The target was the damage-inducible protein DinB from Flavobacteriaceae: MMLTNTILEEFIEEMDTTIRIFEALTDEMFDFSPHKKSKTVEELANHMVLIPSWVVAILGSPILDWAQYTPPAPITNVKDLINTYKENIASAIKSFNYIVDKDLTIEWTMKNGDFTFFTVPKYVAIKKLIINHTIHHRAQMGVNLRLNDIDLPASYVSSADENLFS

The starting design was an 88-residue minibinder: MSLEDMSPEDLLKRFDEAIERDEPVSAVMEIFEVLLRRADAGEVTHREMMDVIEKALAFLRSKKADDEDYAENYEIVNKAYGRHYFDN

Co-folded model of the target and the binder:
Amino acid sequence: MMLTNTILEEFIEEMDTTIRIFEALTDEMFDFSPHKKSKTVEELANHMVLIPSWVVAILGSPILDWAQYTPPAPITNVKDLINTYKENIASAIKSFNYIVDKDLTIEWTMKNGDFTFFTVPKYVAIKKLIINHTIHHRAQMGVNLRLNDIDLPASYVSSADENLFS
Amino acid sequence: MSLEDMSPEDLLKRFDEAIERDEPVSAVMEIFEVLLRRADAGEVTHREMMDVIEKALAFLRSKKADDEDYAENYEIVNKAYGRHYFDN
Repeated sequence: MMLTNTILEEFIEEMDTTIRIFEALTDEMFDFSPHKKSKTVEELANHMVLIPSWVVAILGSPILDWAQYTPPAPITNVKDLINTYKENIASAIKSFNYIVDKDLTIEWTMKNGDFTFFTVPKYVAIKKLIINHTIHHRAQMGVNLRLNDIDLPASYVSSADENLFS
Repeated sequence: MSLEDMSPEDLLKRFDEAIERDEPVSAVMEIFEVLLRRADAGEVTHREMMDVIEKALAFLRSKKADDEDYAENYEIVNKAYGRHYFDN
């Protein structure tokens, strides 16, 4: 399955890259926020940890309804963040085993009771809400790390702190 | 004292009181919209605004049968949820 395998390979690569960012976090950073309007490191990390868990809802159901959703308790330390993130990734990878390319063209709806956020094909939801959304927040976390004088791992090529080519 | 004159801390307390006292939906929504403007101005934290949004959603759902403006009010709060939760 060309489409499914390509999306799954990208998902795994981006999740592995994000684990390296989580590994750079410290518990002492959790209260930091770059601005009142921004998430704290704790809020951002907990949000990011949940993103791969939504893959199961996208691939296994036509709808995710936030009115039916109970969020887990906030995670308060880096070790538990990483462990939960890895568990959510593993569950997401397993859910890809039950689909073929045609399933990814089926429409999927995100709603909150009587309010619909959007309806898109499942592959669009995986690309935007899961993969691109993770990359977006990972960049935000990279800025938080830099503002706290923590070295950044490389994401794609090299960072100021990690040279992948020497 | 008007809502616009209240401190962010007092507005947050006033919002919680309106919910606890089961005040009319219009009163709760008036306070919500002032808090939303204060959040847009950077005067309340992300966590504080998310708590307000979640409480407003639960309150509106509990009043669905009685609120003639339910769809409009629910849309206002859900747009705030989208702005503050996902990409922020």

The site on DinB comprised a lysine-rich loop (Lys36 to Lys39), a helical surface bearing histidines and tryptophans, and the strands and turn from Met110 to Phe117. The binder met the loop around the start of its third helix, laid its fourth helix along the strands, and reached the helical surface with its tail. All structures and binding effects described here came from computational prediction, not from experiments.

The first candidate, A39I/Y74R, came out far behind the starting design in the prediction. Binder Ala39 had only grazed target Lys37, whereas Tyr74 had hydrogen-bonded to target Asn112 and rested against Asp114 and Phe115. The mutant could not be placed reliably, so the cause remained unclear.

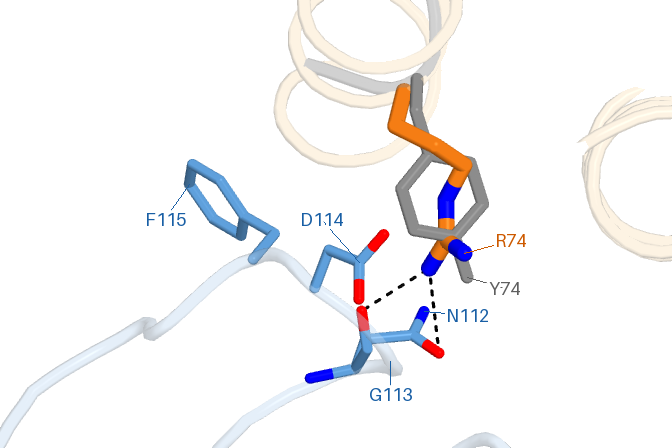
Y74R is shown by target Asn112, Asp114 and Phe115, with the old side chain gray, the new one orange and the target blue. Throughout, dashed lines are the polar contacts of just the one model drawn; the text counts only contacts that most of the models share.

With Y74A/D87L, the modelled interaction got weaker. Alanine gave up the contacts of binder Tyr74, and nearby Tyr70 stopped leaning on target Asp114. In the tail, Leu87 kept its backbone hydrogen bond to target His136 and added one to Gln140, apparently too little to offset the missing ring or acid.

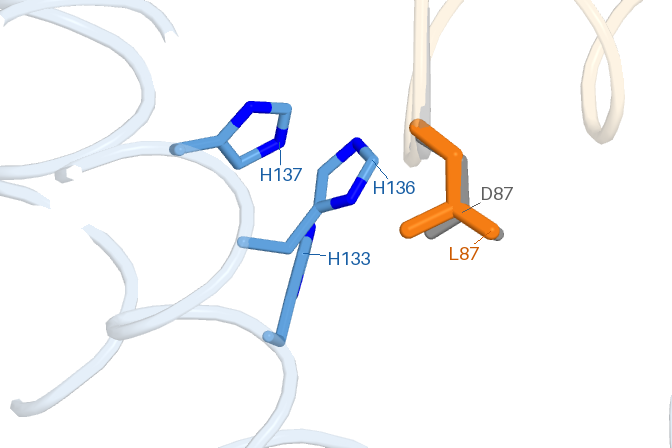
D87L is shown beside target His133, His136 and His137.

D40L/N88T weakened the modelled interaction greatly. Binder Leu40 preserved the backbone bond to target Lys37, but Thr88 bonded only to Lys39, where asparagine had bridged Lys37 and Lys39. The tail also lost backbone bonds to target His47 and His136, suggesting that its end helped position the preceding residues.

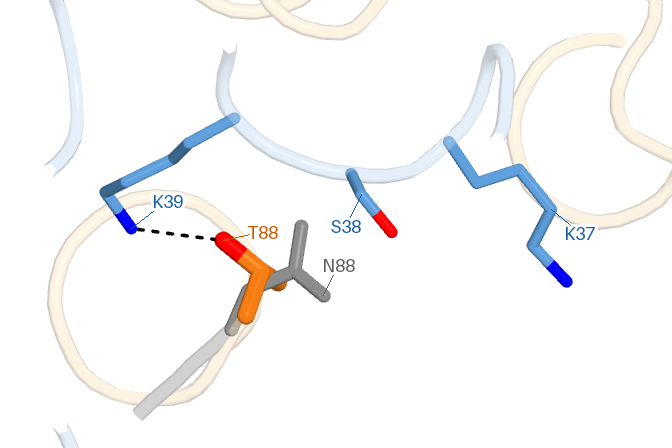
N88T appears against target Lys37, Ser38 and Lys39.

The prediction put D40Q/F86K far behind. Binder Asp40 had bonded through its backbone, while Phe86 had nestled among target Trp54, Trp66, Met110 and His133. No dependable binding pose emerged, plausibly because a charged lysine suited that largely nonpolar pocket poorly.

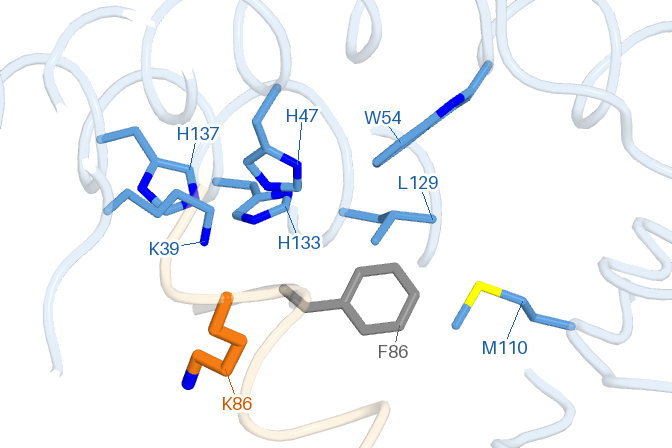
F86K is overlaid on the earlier design's pose, near target Trp54, Met110 and His133.

H46Y/G82Y came out ahead in the prediction and became the running best. Binder Tyr46 kept the backbone pairing with target Lys36 and lay against Glu43 instead of hydrogen-bonding to it. On the fourth helix, Gly82 had scarcely reached target Phe117, whereas Tyr82 covered both it and Met110. Filling that space may have outweighed some contacts lost nearby, although neither mutation was tested alone.

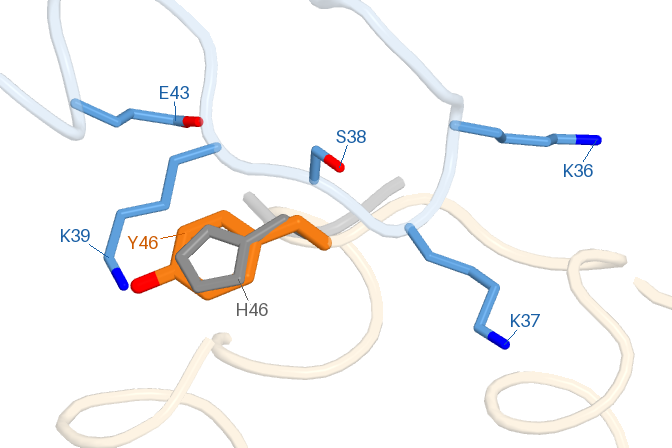
H46Y is shown with target Lys36, Ser38, Lys39 and Glu43.

On this new background, Y70F/Y81I gave a weaker modelled interaction. Binder Phe70 still touched target Asp114 but lacked the hydroxyl that had bonded to it. Ile81 lost the tyrosine's contact with target Trp66, and neighbouring Tyr82 came away from target Met110. Either mutation could have been responsible.

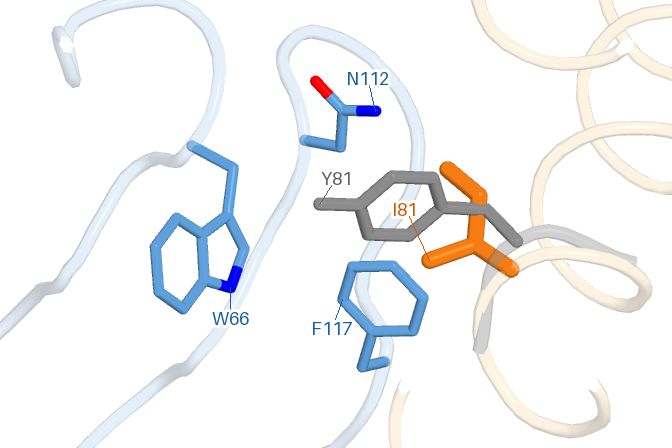
Y81I appears near target Trp66, Asn112 and Phe117.

V44K/Y46E fell far behind the running best in the prediction. Binder Val44 had been at the edge of target Lys36, and Tyr46 had lain across Ser38, Lys39 and Glu43. No trustworthy pose was found. Repulsion was one possible reason, since each mutation brought a charge toward a like one, at target Lys36 and Glu43 respectively.

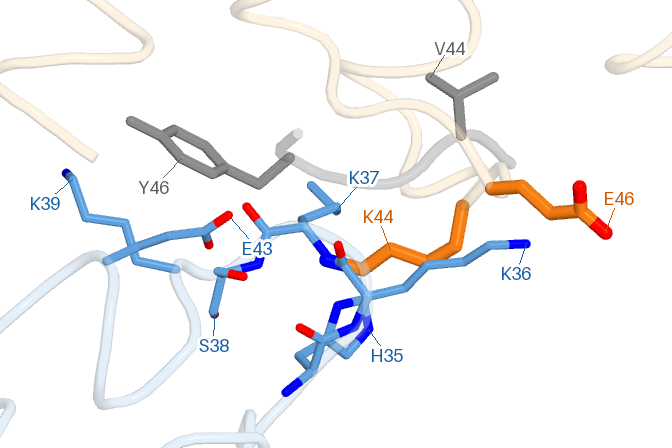
V44K/Y46E is overlaid on the earlier design's pose, by target Lys36, Lys39 and Glu43.

For Y81A/F86Y, the modelled interaction was much weaker. Binder Ala81 no longer reached target Trp66. Tyr86 retained only its contact with target His133, losing the rest of the pocket and the backbone bonds to His133 and His137. The pocket may have had trouble accommodating the added hydroxyl.

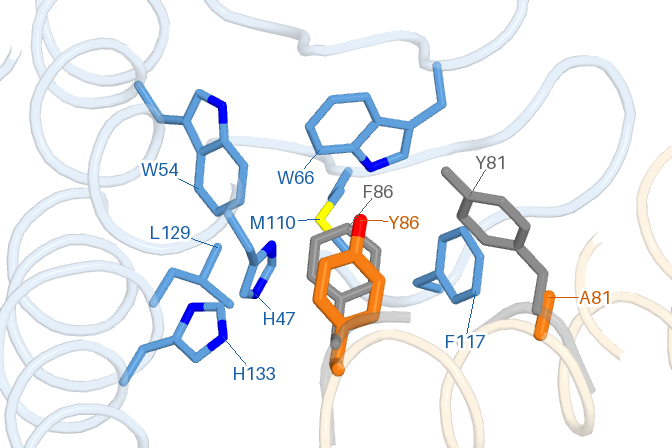
Y81A/F86Y is shown among target Trp54, Trp66, Phe117 and His133.

E43Y/F86L came out behind in the prediction. The binder's own Glu43, in a loop, had made a backbone bond to target Lys36 that tyrosine did not keep. Leu86 held its backbone bonds and still met target Trp54 and Met110, but lost packing with Trp66, Leu129 and His133, as if too small for the pocket.

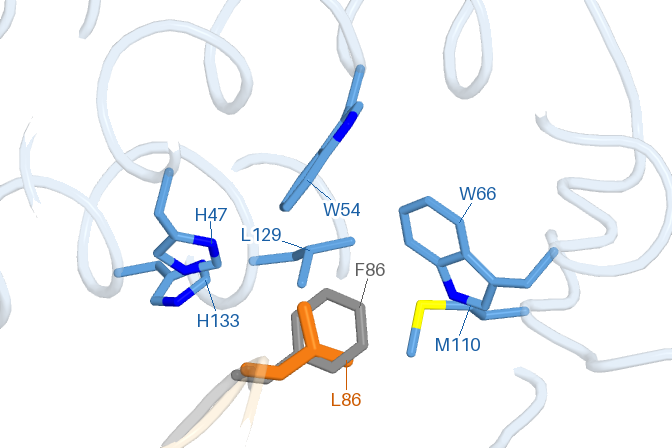
F86L appears among target Trp54, Trp66, Met110 and Leu129.

E75L/Y85H made the modelled interaction much weaker. Binder Leu75 rested on target Phe115 as glutamate had. His85 kept the backbone bond to target Lys39 but lost the tyrosine's hydrogen bond to His47 and its packing against His47 and Trp66, making the smaller ring the likelier cause.

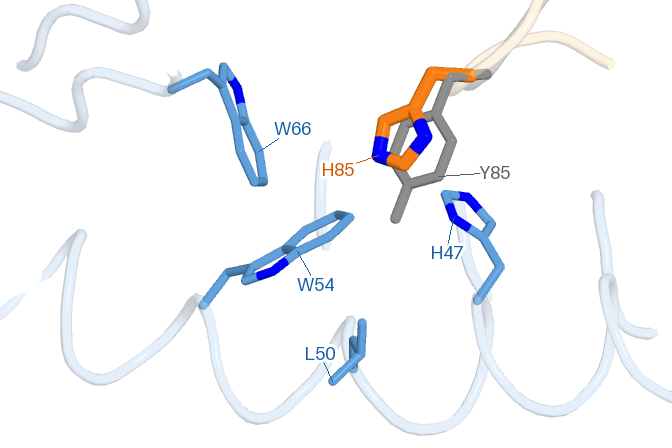
Y85H is shown with target His47, Leu50, Trp54 and Trp66.

Y85V/F86W also landed far behind in the prediction. Binder Val85 was left with only its backbone bond to target Lys39. Trp86 reached the same pocket residues as phenylalanine but lost the backbone bond to target His137. An occupied pocket was evidently not enough by itself.

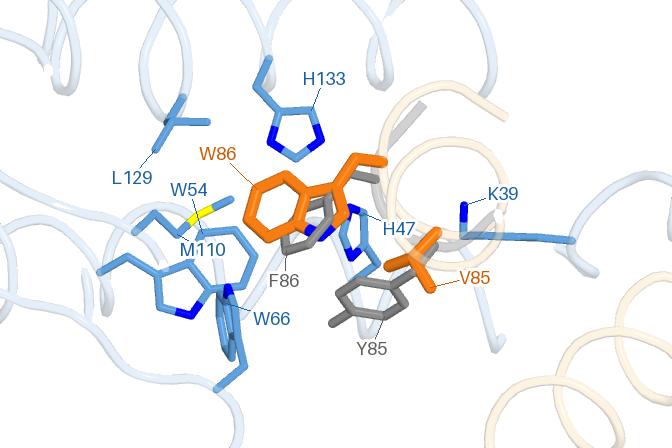
Y85V/F86W appears by target His47, Trp54, Trp66 and His133.

With N78W/Y85I, the modelled interaction weakened sharply. Binder Asn78 had bonded to target Asn112 and sat against Phe115 and Phe117. The candidate had no reliable pose to inspect, but it had again removed the ring at binder position 85, this time while adding bulk facing the strands.

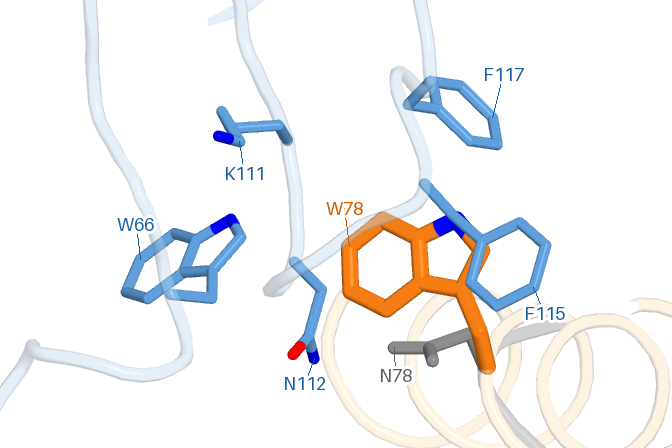
N78W is shown near target Trp66, Asn112, Phe115 and Phe117.

The prediction placed E43Q/Y81H behind the running best. Binder Gln43 retained the backbone bond to target Lys36, while His81 lost touch with target Trp66. New contacts elsewhere, with target Phe115 and Trp54, did not compensate. Together with the isoleucine and alanine results, this hinted that position 81 preferred a large, hydrophobic ring.

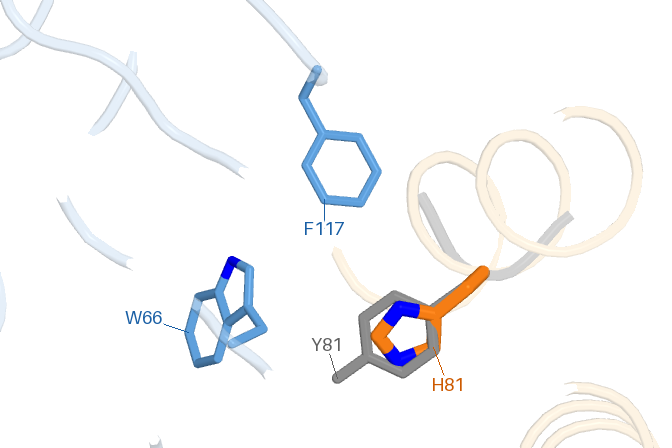
Y81H appears beside target Trp66 and Phe117.

R47E/Y74N left the modelled interaction essentially unchanged and was not kept. Binder Glu47 replaced a salt bridge to target Glu43 with a like-charge pairing, and Asn74 only brushed target Asp114 and Phe115. The contacts did not explain why these losses were tolerated, and the result cautioned against blaming position 74 alone for earlier setbacks.

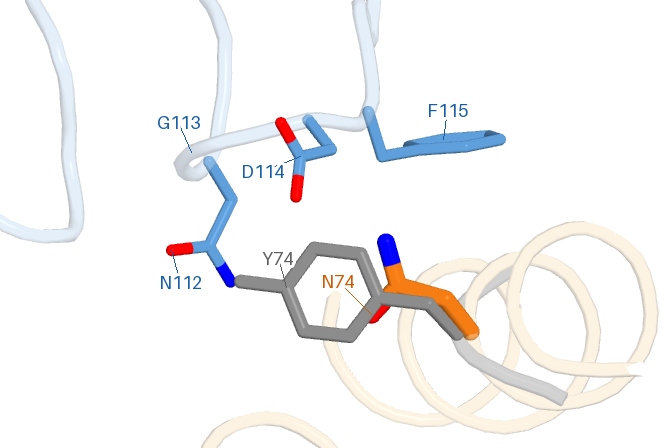
Y74N is shown along target Asn112 to Phe115.

Y81F/H84Y strengthened the modelled interaction and was carried forward. Binder Phe81 leaned on target Phe117 rather than Trp66, while Tyr84, like the histidine before it, hardly met the target. Binder Tyr82 gained contact with target Phe118, Tyr85 with target Trp54, and the Phe86 backbone bonded to target His47 as Tyr85 ceased to. The benefit may therefore have come from the helix and tail resettling.

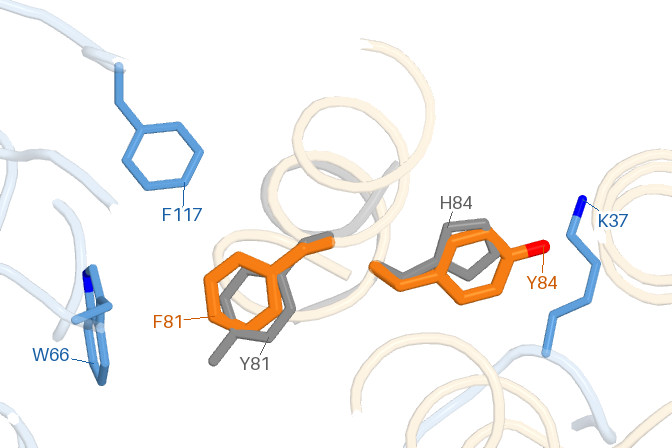
Y81F/H84Y appears with target Lys37, Trp66 and Phe117.

N78A/Y82F came out ahead in the prediction and took over as the running best. Binder Ala78 surrendered the hydrogen bond to target Asn112 and touched only Phe115. Phe82 left target Phe118 but now spanned Trp66, Met110, Lys111, Asn112, Phe115 and Phe117. A smaller neighbour one helical turn away, the loss of the hydroxyl, or both may have let the ring settle deeper.

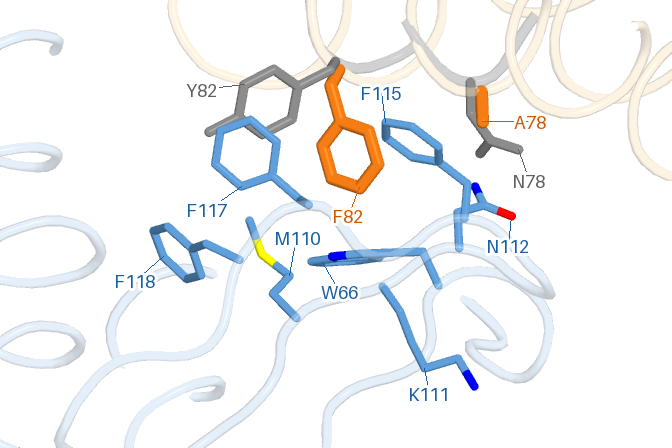
N78A/Y82F is shown against target Trp66, Met110, Asn112, Phe115 and Phe117.

E75Q/D87K produced a weaker modelled interaction. Binder Gln75 stayed on target Phe115, but Lys87 lost the backbone bonds to target His136 and Gln140, and binder Phe82 drew back from Trp66, Lys111 and Asn112. A long, positive side chain may have disturbed the tail's seating.

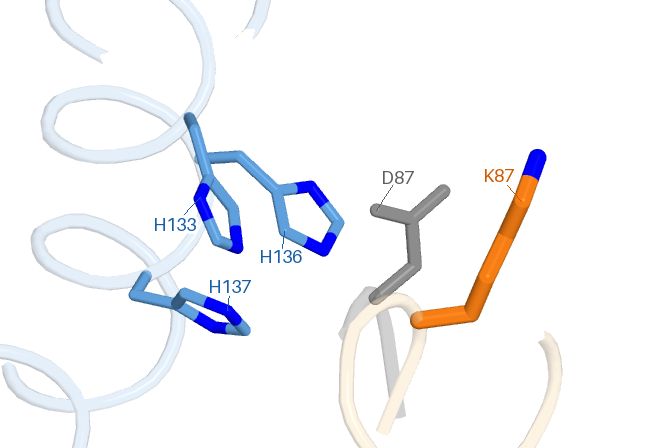
D87K appears beside target His133, His136 and His137.

A78W/F82G trailed far behind in the prediction. It effectively moved the large ring one turn along the binder helix. Trp78 reached target Trp66, Asn112, Phe115 and Phe117, but Gly82 made no lasting contact, and binder Tyr70 lost its hold on target Asp114. Bulk at 78 seemed a poor substitute for bulk at 82.

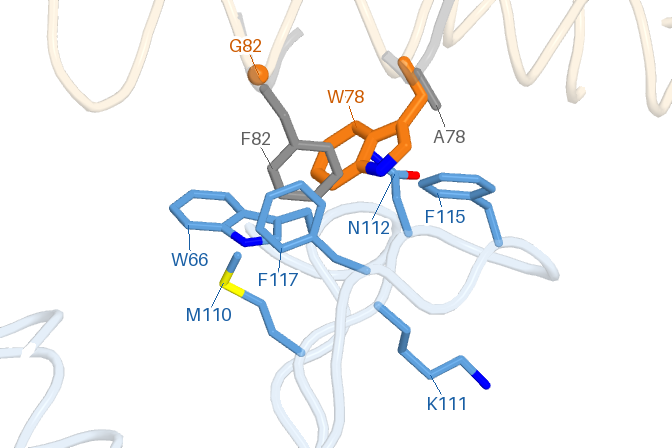
A78W/F82G is shown with target Trp66, Met110, Asn112, Phe115 and Phe117.

The best design overall carried H46Y/N78A/Y81F/G82F/H84Y and came out far ahead of the start in the prediction, with a confidently modelled interface: MSLEDMSPEDLLKRFDEAIERDEPVSAVMEIFEVLLRRADAGEVTYREMMDVIEKALAFLRSKKADDEDYAENYEIVAKAFFRYYFDN

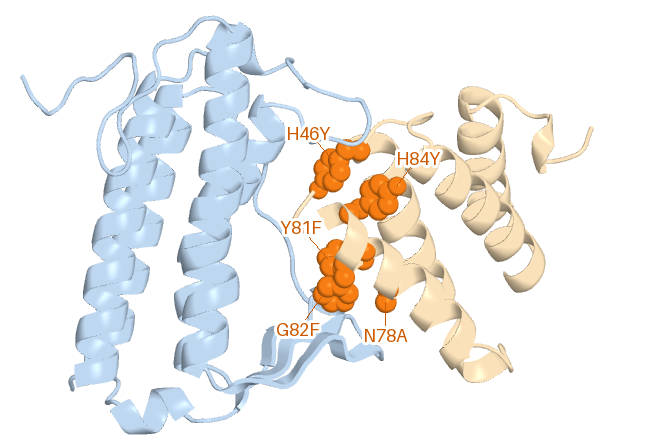
The whole final complex is shown with the target pale blue, the binder pale orange and the side chains that differ from the start as orange spheres.

Against DinB, the predictions favored an aromatic face on the binder's fourth helix and tail. Phe82 covered the target's strands, with small Ala78 and aromatic Phe81 beside it. Tyr85 lay against target His47 and the tryptophans, and Phe86 filled the pocket of target Trp54, Trp66, Met110 and His133. The favored designs also kept polar anchors: binder Asp87 and Asn88 for the tail's hydrogen bonds, Tyr70 at target Asp114, and uncharged Tyr46 along the lysine-rich loop.

The predictions disfavored smaller side chains at binder positions 81, 82 and 85, every tested replacement of Phe86, tryptophan at 78, glutamate at 46 and lysine at 87. Because mutations always came in pairs, these preferences remained inferences, firmest at positions 81, 85 and 86, where several candidates agreed.